# Mutating a minibinder against MetQ

The target is the D-methionine-binding lipoprotein MetQ from Pseudomonadota: MKRVMYRAGAWLMVACAVVHSGLTVAAESAAPAVRVGVTRGVHAQILDEVKRVAATRGLGIDVVEFDDASRIDAALADGRIDAASFEDAQQLAATRARKRYALSDVAPTVTLPMALYSRKLKNLNELQPGATVAIPADPRGMARALVLLQNDTLVTLREKAGLHATLRDVTGNRLGLKLVALRRDRLYAALDTAAFVAIDSDDAARAGLQPARDSIGIEDARSPYANVLTVRDADRAKPWVTQLVAAYHSDDVARFILTRYQDSVRRPW

The starting binder has 68 residues: FLRRLLRSNLSARQLYALIRRHDRRLLRRVRRLFRQYGVDLDSPVRAQAIIYFAIQQAYVRRYRRIAR

Modelled complex:
């Protein structure tokens, strides 16, 4: 019988080269930047100015642009960003209800106004009884357009509808207008046939239309569809939120918005 | 009264106080909307937007009643 050999051997190779450099250089003190999620365009452009102003006040901002707006509230809830600027309070409320996110609006940002456009009318006073007008067919766009028509005294809406009116909620129609609901991608072409068309800011921009320049009716700056700055519920009382809001609502940002957009982007603050 | 409020730059609290003082029906409307949307005066942005919506709606209804 061949002998059994027990071999116990552990070769511990420790190649630890600890370089004791003179890295006693004082670390540059920097507070963590606040990450603000935005959509491309107006929100990103404004947040770049807010970042510049905030820096002069000791608040670092990192502007995080999203291609897909539907991902921003999730990123905020998950802690991948700290604040968001892209949506209105109604959109936030719907997402909170559906997803149960603990998110709060803390300040208005801008109204990107829906407006009434026409190739036939110079103003709403030229509108004839029985004229055809086009509005968005989607629930959000329809409700927003009907509120705008009500504010221009063209329709009356059922009080219980609140901000969720449909064509069924029209209780008065001063001129007997034919309200045609169209898909968003058909609204621009309807300018050829309708007396006017209600078009939101995104669709208008894609068509080369500017609300302040080209419309015959425009949402007020203090619209219930004003966009909001959103944070997590747990953060709403933190000092950096107050600083972010103050930077956004600064005179420098107000001047930037007016100079850049000339009333086609409106301040509710 | 309503037209003046629509032209003003008053805060949500200032608007609410004036409405409370001068227009009980509009006040009930504002309070109903606050409950519906989970808004109070500690949310001054959302409160102002809701109050302006209520003022605009009340103004149009009172005007539309004449034009009907």
């Amino acid at each position: 019988m061949k002998r059994v050999m027990y071999r116990a051997g552990a070769w511990l190779m420790v190649a630890c080269a600890v370089v004791h450099s003179g890295l006693t250089v004082a670390a540059e003190s920097a507070a963590p930047a606040v990450r603000v999620g935005v959509t491309r365009g107006v929100h990103a452009q404004i947040l770049d100015e807010v970042k510049r102003v905030a820096a002069t006040r000791g608040l670092g901002i990192d502007v995080v642009e999203f291609d897909d707006a539907s991902r921003i509230d999730a990123a905020l809830a998950d802690g991948r960003i700290d604040a968001a600027s892209f949506e209105d309070a109604q959109q936030l409320a719907a997402t909170r209800a559906r997803k149960r996110y603990a998110l709060s609006d803390v300040a208005p940002t801008v109204t990107l106004p829906m407006a009434l456009y026409s190739r036939k009318l110079k103003n709403l006073n030229e509108l004839q009884p029985g004229a055809t007008v086009a509005i968005p067919a989607d629930p959000r766009g329809m409700a927003r357009a009907l509120v705008l028509l009500q504010n221009d005294t063209l329709v009356t809406l059922r009080e219980k509808a609140g901000l969720h009116a449909t064509l069924r909620d029209v209780t008065g129609n001063r001129l007997g207008l034919k309200l045609v609901a169209l898909r968003r991608d058909r609204l621009y072409a309807a300018l050829d046939t309708a007396a006017f068309v209600a078009i939101d800011s995104d669709d208008a921009a894609r068509a080369g239309l500017q609300p302040a320049r080209d419309s015959i009716g425009i949402e007020d700056a203090r619209s219930p569809y004003a966009n909001v700055l959103t944070v997590r519920d747990a953060d709403r009382a933190k000092p950096w939120v107050t600083q972010l809001v103050a930077a956004y609502h600064s005179d420098d940002v107000a001047r930037f918005i007016l100079t850049r957009y000339q009333d086609s982007v409106r301040r509710p603050w | 009264f309503l037209r003046r409020l629509l032209r003003s730059n008053l805060s949500a609290r200032q608007l609410y106080a004036l409405i409370r003082r001068h227009d009980r029906r509009l006040l009930r409307r504002v309070r109903r909307l606050f409950r519906q949307y989970g808004v109070d005066l500690d949310s001054p942005v959302r409160a102002q937007a809701i109050i302006y919506f209520a003022i605009q709606q009340a103004y149009v209804r009172r005007y539309r009643r004449i034009a009907r």

The site on MetQ includes a helix bearing Val147, Gln150 and Asn151, the stretch from Thr153 to His164, a loop around Arg222, and a patch around Ala89 and Asp105. The binder meets it mainly with helix 4, whose Phe53 rests against the target's Val147, Gly162, Leu163 and Pro224. Throughout, residues numbered above 68 belong to MetQ, and all others named belong to the binder.

All structures and effects on binding described here are computed estimates, untested by experiment.

## Arg64→Gln

Q: What does Arg64→Gln do near the end of helix 4?

A: It is predicted to be helpful, and the mutant becomes the current lead. Arginine only grazes the target's Thr153, whereas glutamine hydrogen-bonds to that residue's backbone and rests against Thr156. The shorter, neutral amide may fit this surface more easily. Binder Gln57 also gains a hydrogen bond to Gln150, and Arg61 a salt bridge to Glu159.

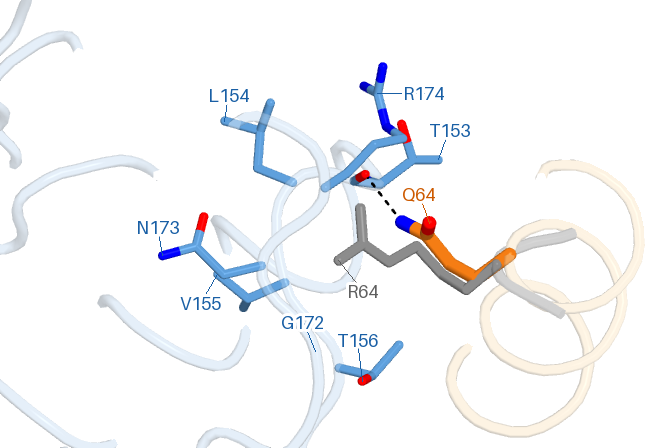
Arg64→Gln, with the old side chain gray, the new one orange, and target residues including Thr153 and Thr156 blue. Here and below, any dashes link polar atoms that lie close in one sampled model; the discussion ignores those that don't recur across predictions.

## Ile50→Tyr

Q: How does Ile50→Tyr, also in helix 4, fare?

A: This mutation is predicted to be helpful and is carried forward. Isoleucine hardly reaches the target's Leu163, while tyrosine lies against both Leu163 and Pro224. The longer aromatic side chain probably covers nonpolar surface that isoleucine leaves open.

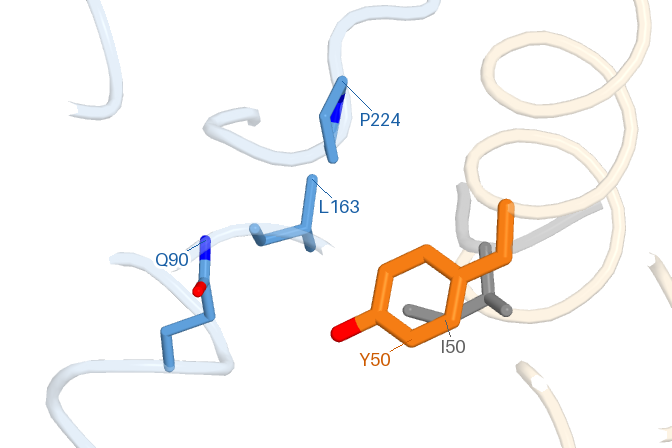
Ile50→Tyr beside target Gln90, Leu163 and Pro224.

## Gln57→Lys

Q: What comes of Gln57→Lys in helix 4?

A: It is predicted to be harmless but no gain, so the current lead stands. Lysine keeps glutamine's hydrogen bonds to target Gln150 and the Leu157 backbone, and adds contact with Glu159. The binder shifts, trading contacts elsewhere, including those between its Tyr37 and Leu163. Gains and losses seem to cancel.

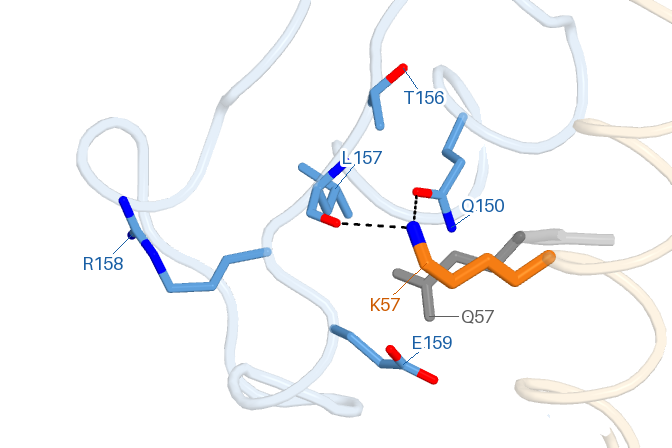
Gln57→Lys with target Gln150, Leu157 and Glu159.

## Gln48→Glu

Q: What happens when Gln48→Glu adds a negative charge to helix 4?

A: The change is predicted to be harmful and is dropped. Glutamine only brushes target Arg222 and Pro268, while glutamate forms a salt bridge with Arg222. However, that arginine's backbone partner switches from binder Leu6 to Leu10, and Tyr50 leaves Pro224 for Gln90. The new charge pair may not repay this rearrangement.

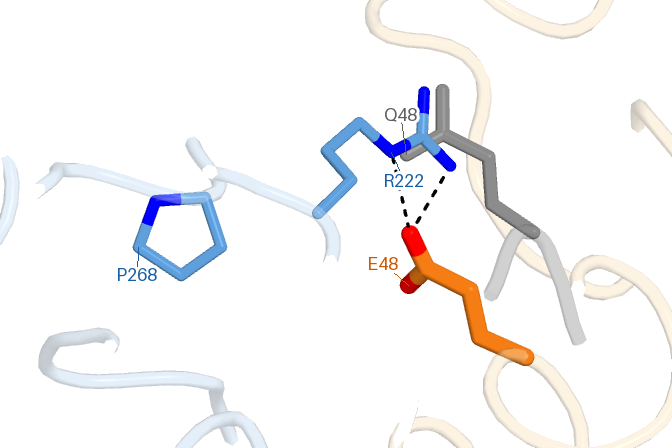
Gln48→Glu near target Arg222 and Pro268.

## Leu33→Phe

Q: How does Leu33→Phe in helix 3 compare with the current lead?

A: It is predicted to be harmful, so leucine stays. Leucine barely meets target Gly162, while the ring presses against Gly162 and Glu159. Binder Arg29 loses its hydrogen bond to the Glu159 backbone, and Tyr37 moves from Leu163 to the backbone of Lys160 and Ala161. Crowding is possible, but similar losses accompany the harmless Gln57→Lys, so they are an incomplete explanation.

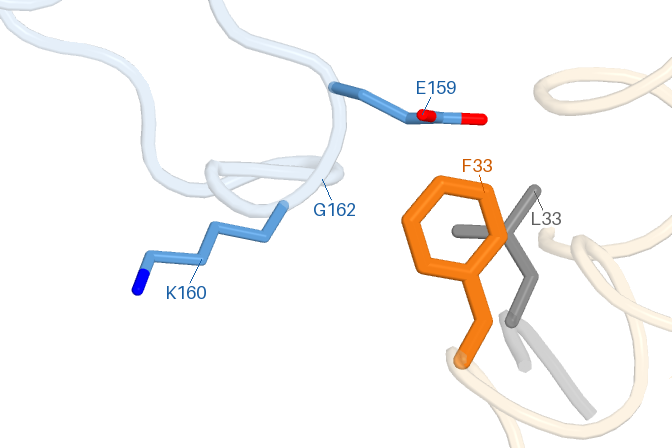
Leu33→Phe alongside target Glu159, Lys160 and Gly162.

## Arg32→Pro + Arg46→Leu + Ala49→Ser

Q: What is the joint effect of Arg32→Pro + Arg46→Leu + Ala49→Ser?

A: Together they are predicted to be very harmful, and none is kept. In the current lead, Arg46 forms a salt bridge with target Asp105, Arg32 skims Glu159, and Ala49 sits by the Arg222 loop. The mutant cannot be placed reliably on MetQ. Proline may disrupt helix 3, and leucine cannot form a salt bridge, but this mutant cannot separate the causes.

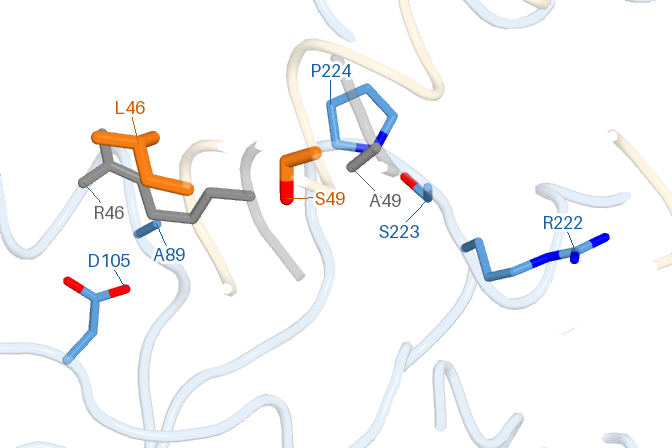
Arg46→Leu and Ala49→Ser with target Ala89, Asp105 and Arg222 to Pro224.

## Tyr50→Ala

Q: What does Tyr50→Ala do?

A: Alanine is predicted to be severely harmful, and tyrosine remains. Without the ring that lies on target Leu163 and Pro224, no dependable bound arrangement emerges. A methyl group is presumably too small to cover this patch.

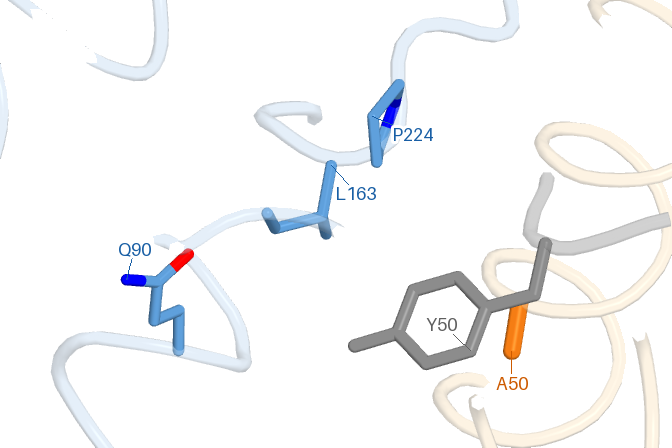
Tyr50→Ala beside target Gln90, Leu163 and Pro224.

## Gln56→Glu

Q: How does the design respond to Gln56→Glu in helix 4?

A: The swap is predicted to be very harmful and is set aside. Glutamate still touches target Asn151 but loses glutamine's hydrogen bond to it, and binder Tyr37 again leaves Leu163. Glutamate's side chain cannot donate a hydrogen bond, and its charge may be unwelcome near the target's Asp220.

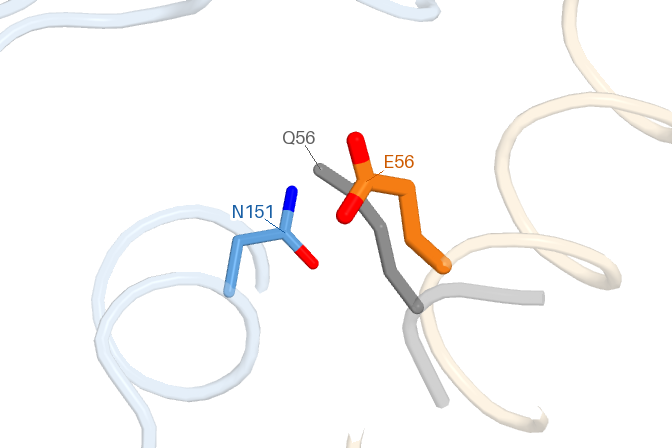
Gln56→Glu next to target Asn151.

## Gln36→Trp

Q: What follows from Gln36→Trp in helix 3?

A: It is predicted to be harmful, leaving the current lead unchanged. Glutamine lightly touches target Lys160 to Gly162, whereas tryptophan leans on Glu159 and Lys160. Binder Arg29 and Tyr37 lose the same contacts as with Leu33→Phe. Extra bulk may suit this edge poorly, though the contacts do not settle the cause.

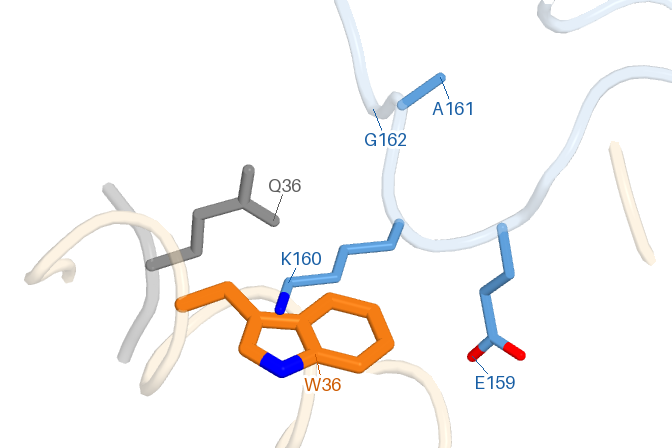
Gln36→Trp with target Glu159 to Gly162.

## Arg68→Lys

Q: What about Arg68→Lys at the binder's C-terminus?

A: This exchange is predicted to be harmless, with no advantage, so arginine stays. Neither side chain holds a lasting contact with MetQ and both are positive, which probably explains the indifference.

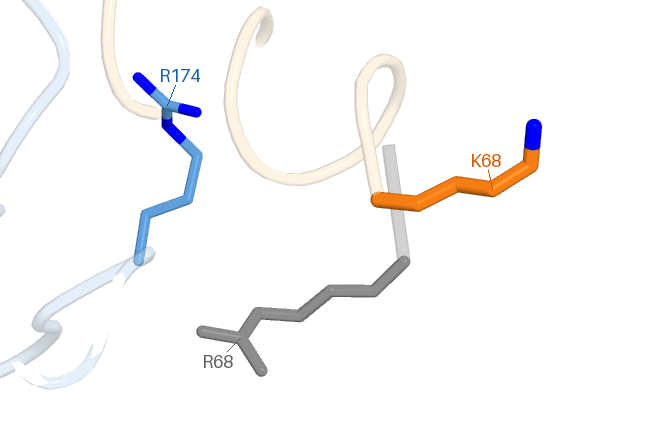
Arg68→Lys with target Arg174.

## Leu6→Ile + Gln56→Tyr + Gln64→Arg

Q: What is the combined effect of Leu6→Ile + Gln56→Tyr + Gln64→Arg?

A: The set is predicted to be helpful, and this mutant becomes the current lead. In helix 1, Ile6 keeps leucine's backbone hydrogen bond to target Arg222. Tyr56 still lies against Asn151 but hydrogen-bonds to Asp220 instead. Arg64 undoes the earlier mutation and loosens the contact with Thr156.

Elsewhere, binder Ala49, Tyr59 and Val60 settle against Pro224, Thr153 and Thr156 respectively, while Tyr37 loses a hydrogen bond to His164. Tyrosine's longer reach at position 56 is a plausible contributor, but no mutant isolates it.

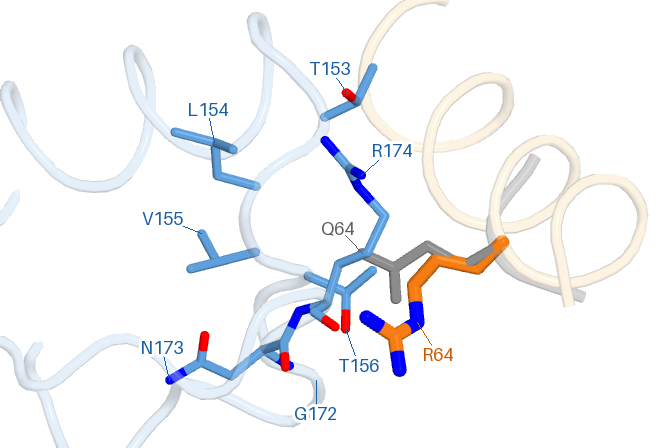
Gln64→Arg with target residues including Thr153, Thr156 and Gly172.

## Val60→Pro

Q: How does Val60→Pro in helix 4 turn out?

A: Proline is predicted to be very harmful and is not adopted. Valine sits against target Thr153 and Thr156, while proline only grazes Gln150 and Thr153. The binder shifts, and its Arg61 loses a hydrogen bond to the Leu157 backbone. Lacking a backbone NH, proline likely distorts the main binding helix.

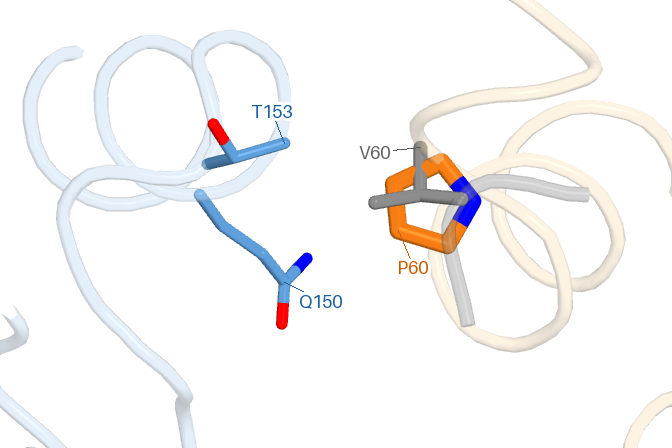
Val60→Pro near target Gln150 and Thr153, with the old binder laid onto the new pose.

## Tyr52→Phe

Q: What is the effect of Tyr52→Phe in helix 4?

A: It is predicted to be strongly harmful, so tyrosine is retained. The ring still rests on target Arg222, but the hydrogen bond to it disappears with the hydroxyl. Binder Tyr37 also loses Leu163, and Arg46 loses Ala89. The hydroxyl may help hold the binder in register.

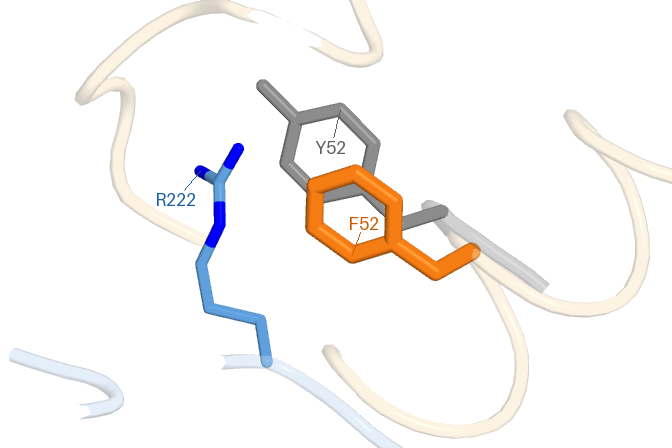
Tyr52→Phe beside target Arg222.

## Arg46→Leu

Q: What does Arg46→Leu, early in helix 4, do alone?

A: On its own it is predicted to be very harmful, and it is discarded. Leucine keeps contact with target Ala89 and Asp105 and adds a hydrogen bond from its backbone to Asp105, but the salt bridge is gone. Binder Gln57 also loses its hydrogen bond to Gln150. Charge pairing appears important here, and its loss may have contributed to the earlier triple mutant containing Leu46 faring badly.

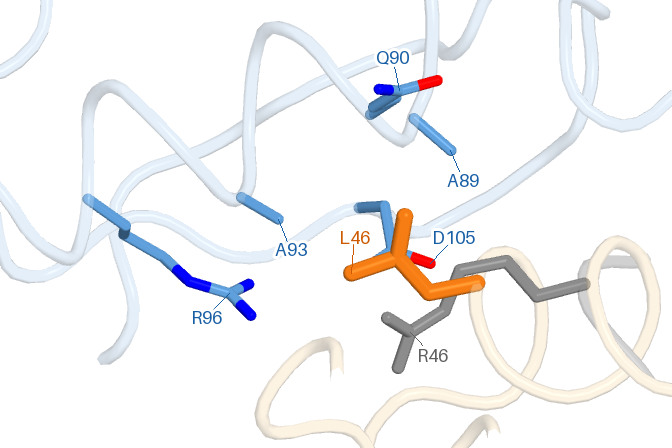
Arg46→Leu among target residues including Ala89, Arg96 and Asp105.

## Tyr50→His

Q: How does Tyr50→His fare?

A: Histidine is predicted to be severely harmful, and the current lead stands. Tyrosine now hydrogen-bonds to target Gln90 while lying on Leu163, and with histidine the binder's placement becomes uncertain. The smaller, more polar ring probably supplies neither tyrosine's reach nor the nonpolar bulk that even isoleucine offers.

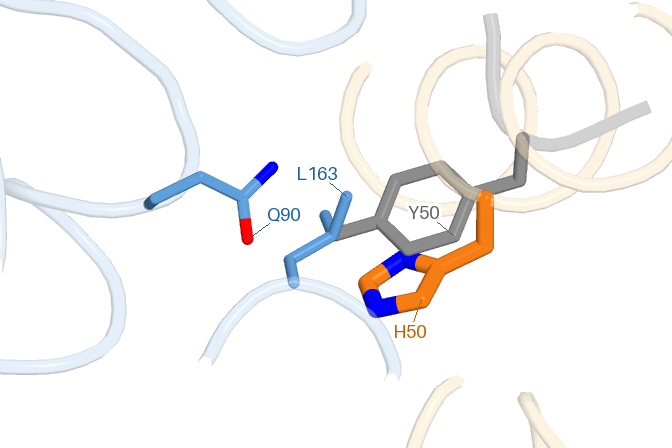
Tyr50→His with target Gln90 and Leu163.

## Asn9→Leu

Q: What happens with Asn9→Leu in the loop after helix 1?

A: This mutation is predicted to be very harmful and is left out. Asparagine scarcely touches target Arg222, while leucine nestles against Arg222, Pro268 and Trp269. Meanwhile binder Tyr52 loses its hydrogen bond to Arg222, Tyr59 loses Thr153, and Val60 loses Thr156. The loop's gain seems to come at the expense of helix 4.

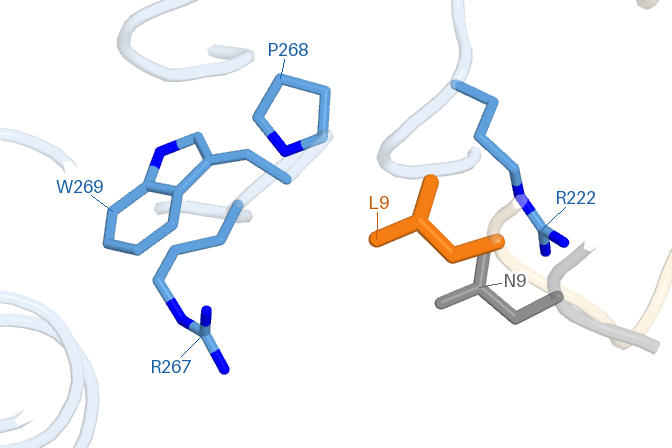
Asn9→Leu near target Arg222, Pro268 and Trp269.

## Tyr37→Ser

Q: What does Tyr37→Ser do in helix 3?

A: Serine is predicted to be very harmful, so tyrosine stays. Tyrosine hydrogen-bonds to the target's Leu163 backbone and lies against Leu163 and His164, whereas serine, apparently too short, makes no stable contact. Binder Ala49, Tyr59 and Val60 lose contacts too, suggesting that Tyr37 helps seat helix 4.

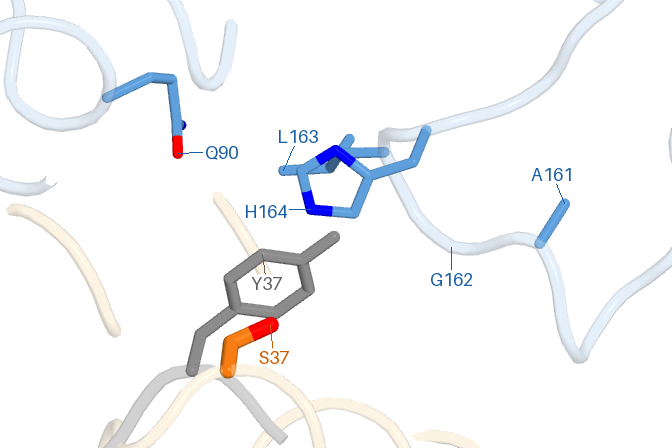
Tyr37→Ser with target residues including Leu163 and His164.

## The resulting design

The best design overall is: FLRRLIRSNLSARQLYALIRRHDRRLLRRVRRLFRQYGVDLDSPVRAQAYIYFAIYQAYVRRYRRIAR

It differs from the start by Leu6→Ile + Ile50→Tyr + Gln56→Tyr and is predicted to bind far better, with a confidently modeled interface.

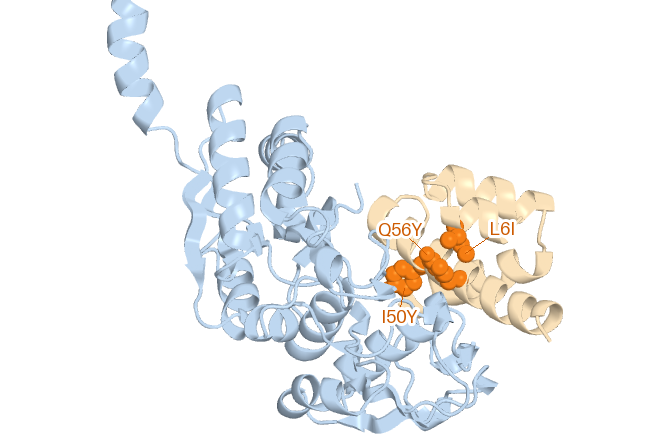
The final complex, with MetQ pale blue, the binder pale orange, and side chains that differ from the start as orange spheres.

## What MetQ wants from a binder

The predictions favor an interface carried by helix 4, with large aromatic side chains around the target's Leu163: Tyr50 and Phe53, joined by Tyr37 from helix 3. They also favor specific polar partners, especially a positive Arg46 for target Asp105 and the Tyr52 hydroxyl for Arg222. Position 56 appears to suit a neutral hydrogen-bond donor, with tyrosine present in the best combination. Further along, Val60 rests on target threonines and Arg61 pairs with Glu159, while positions 57 and 68 tolerate lysine.

The predictions disfavor smaller side chains at 37 and 50, glutamate at 48 or 56, and proline within the binding helix. They also disfavor large rings at 33 or 36 and leucine at 9, where new contacts come with the loss of existing ones.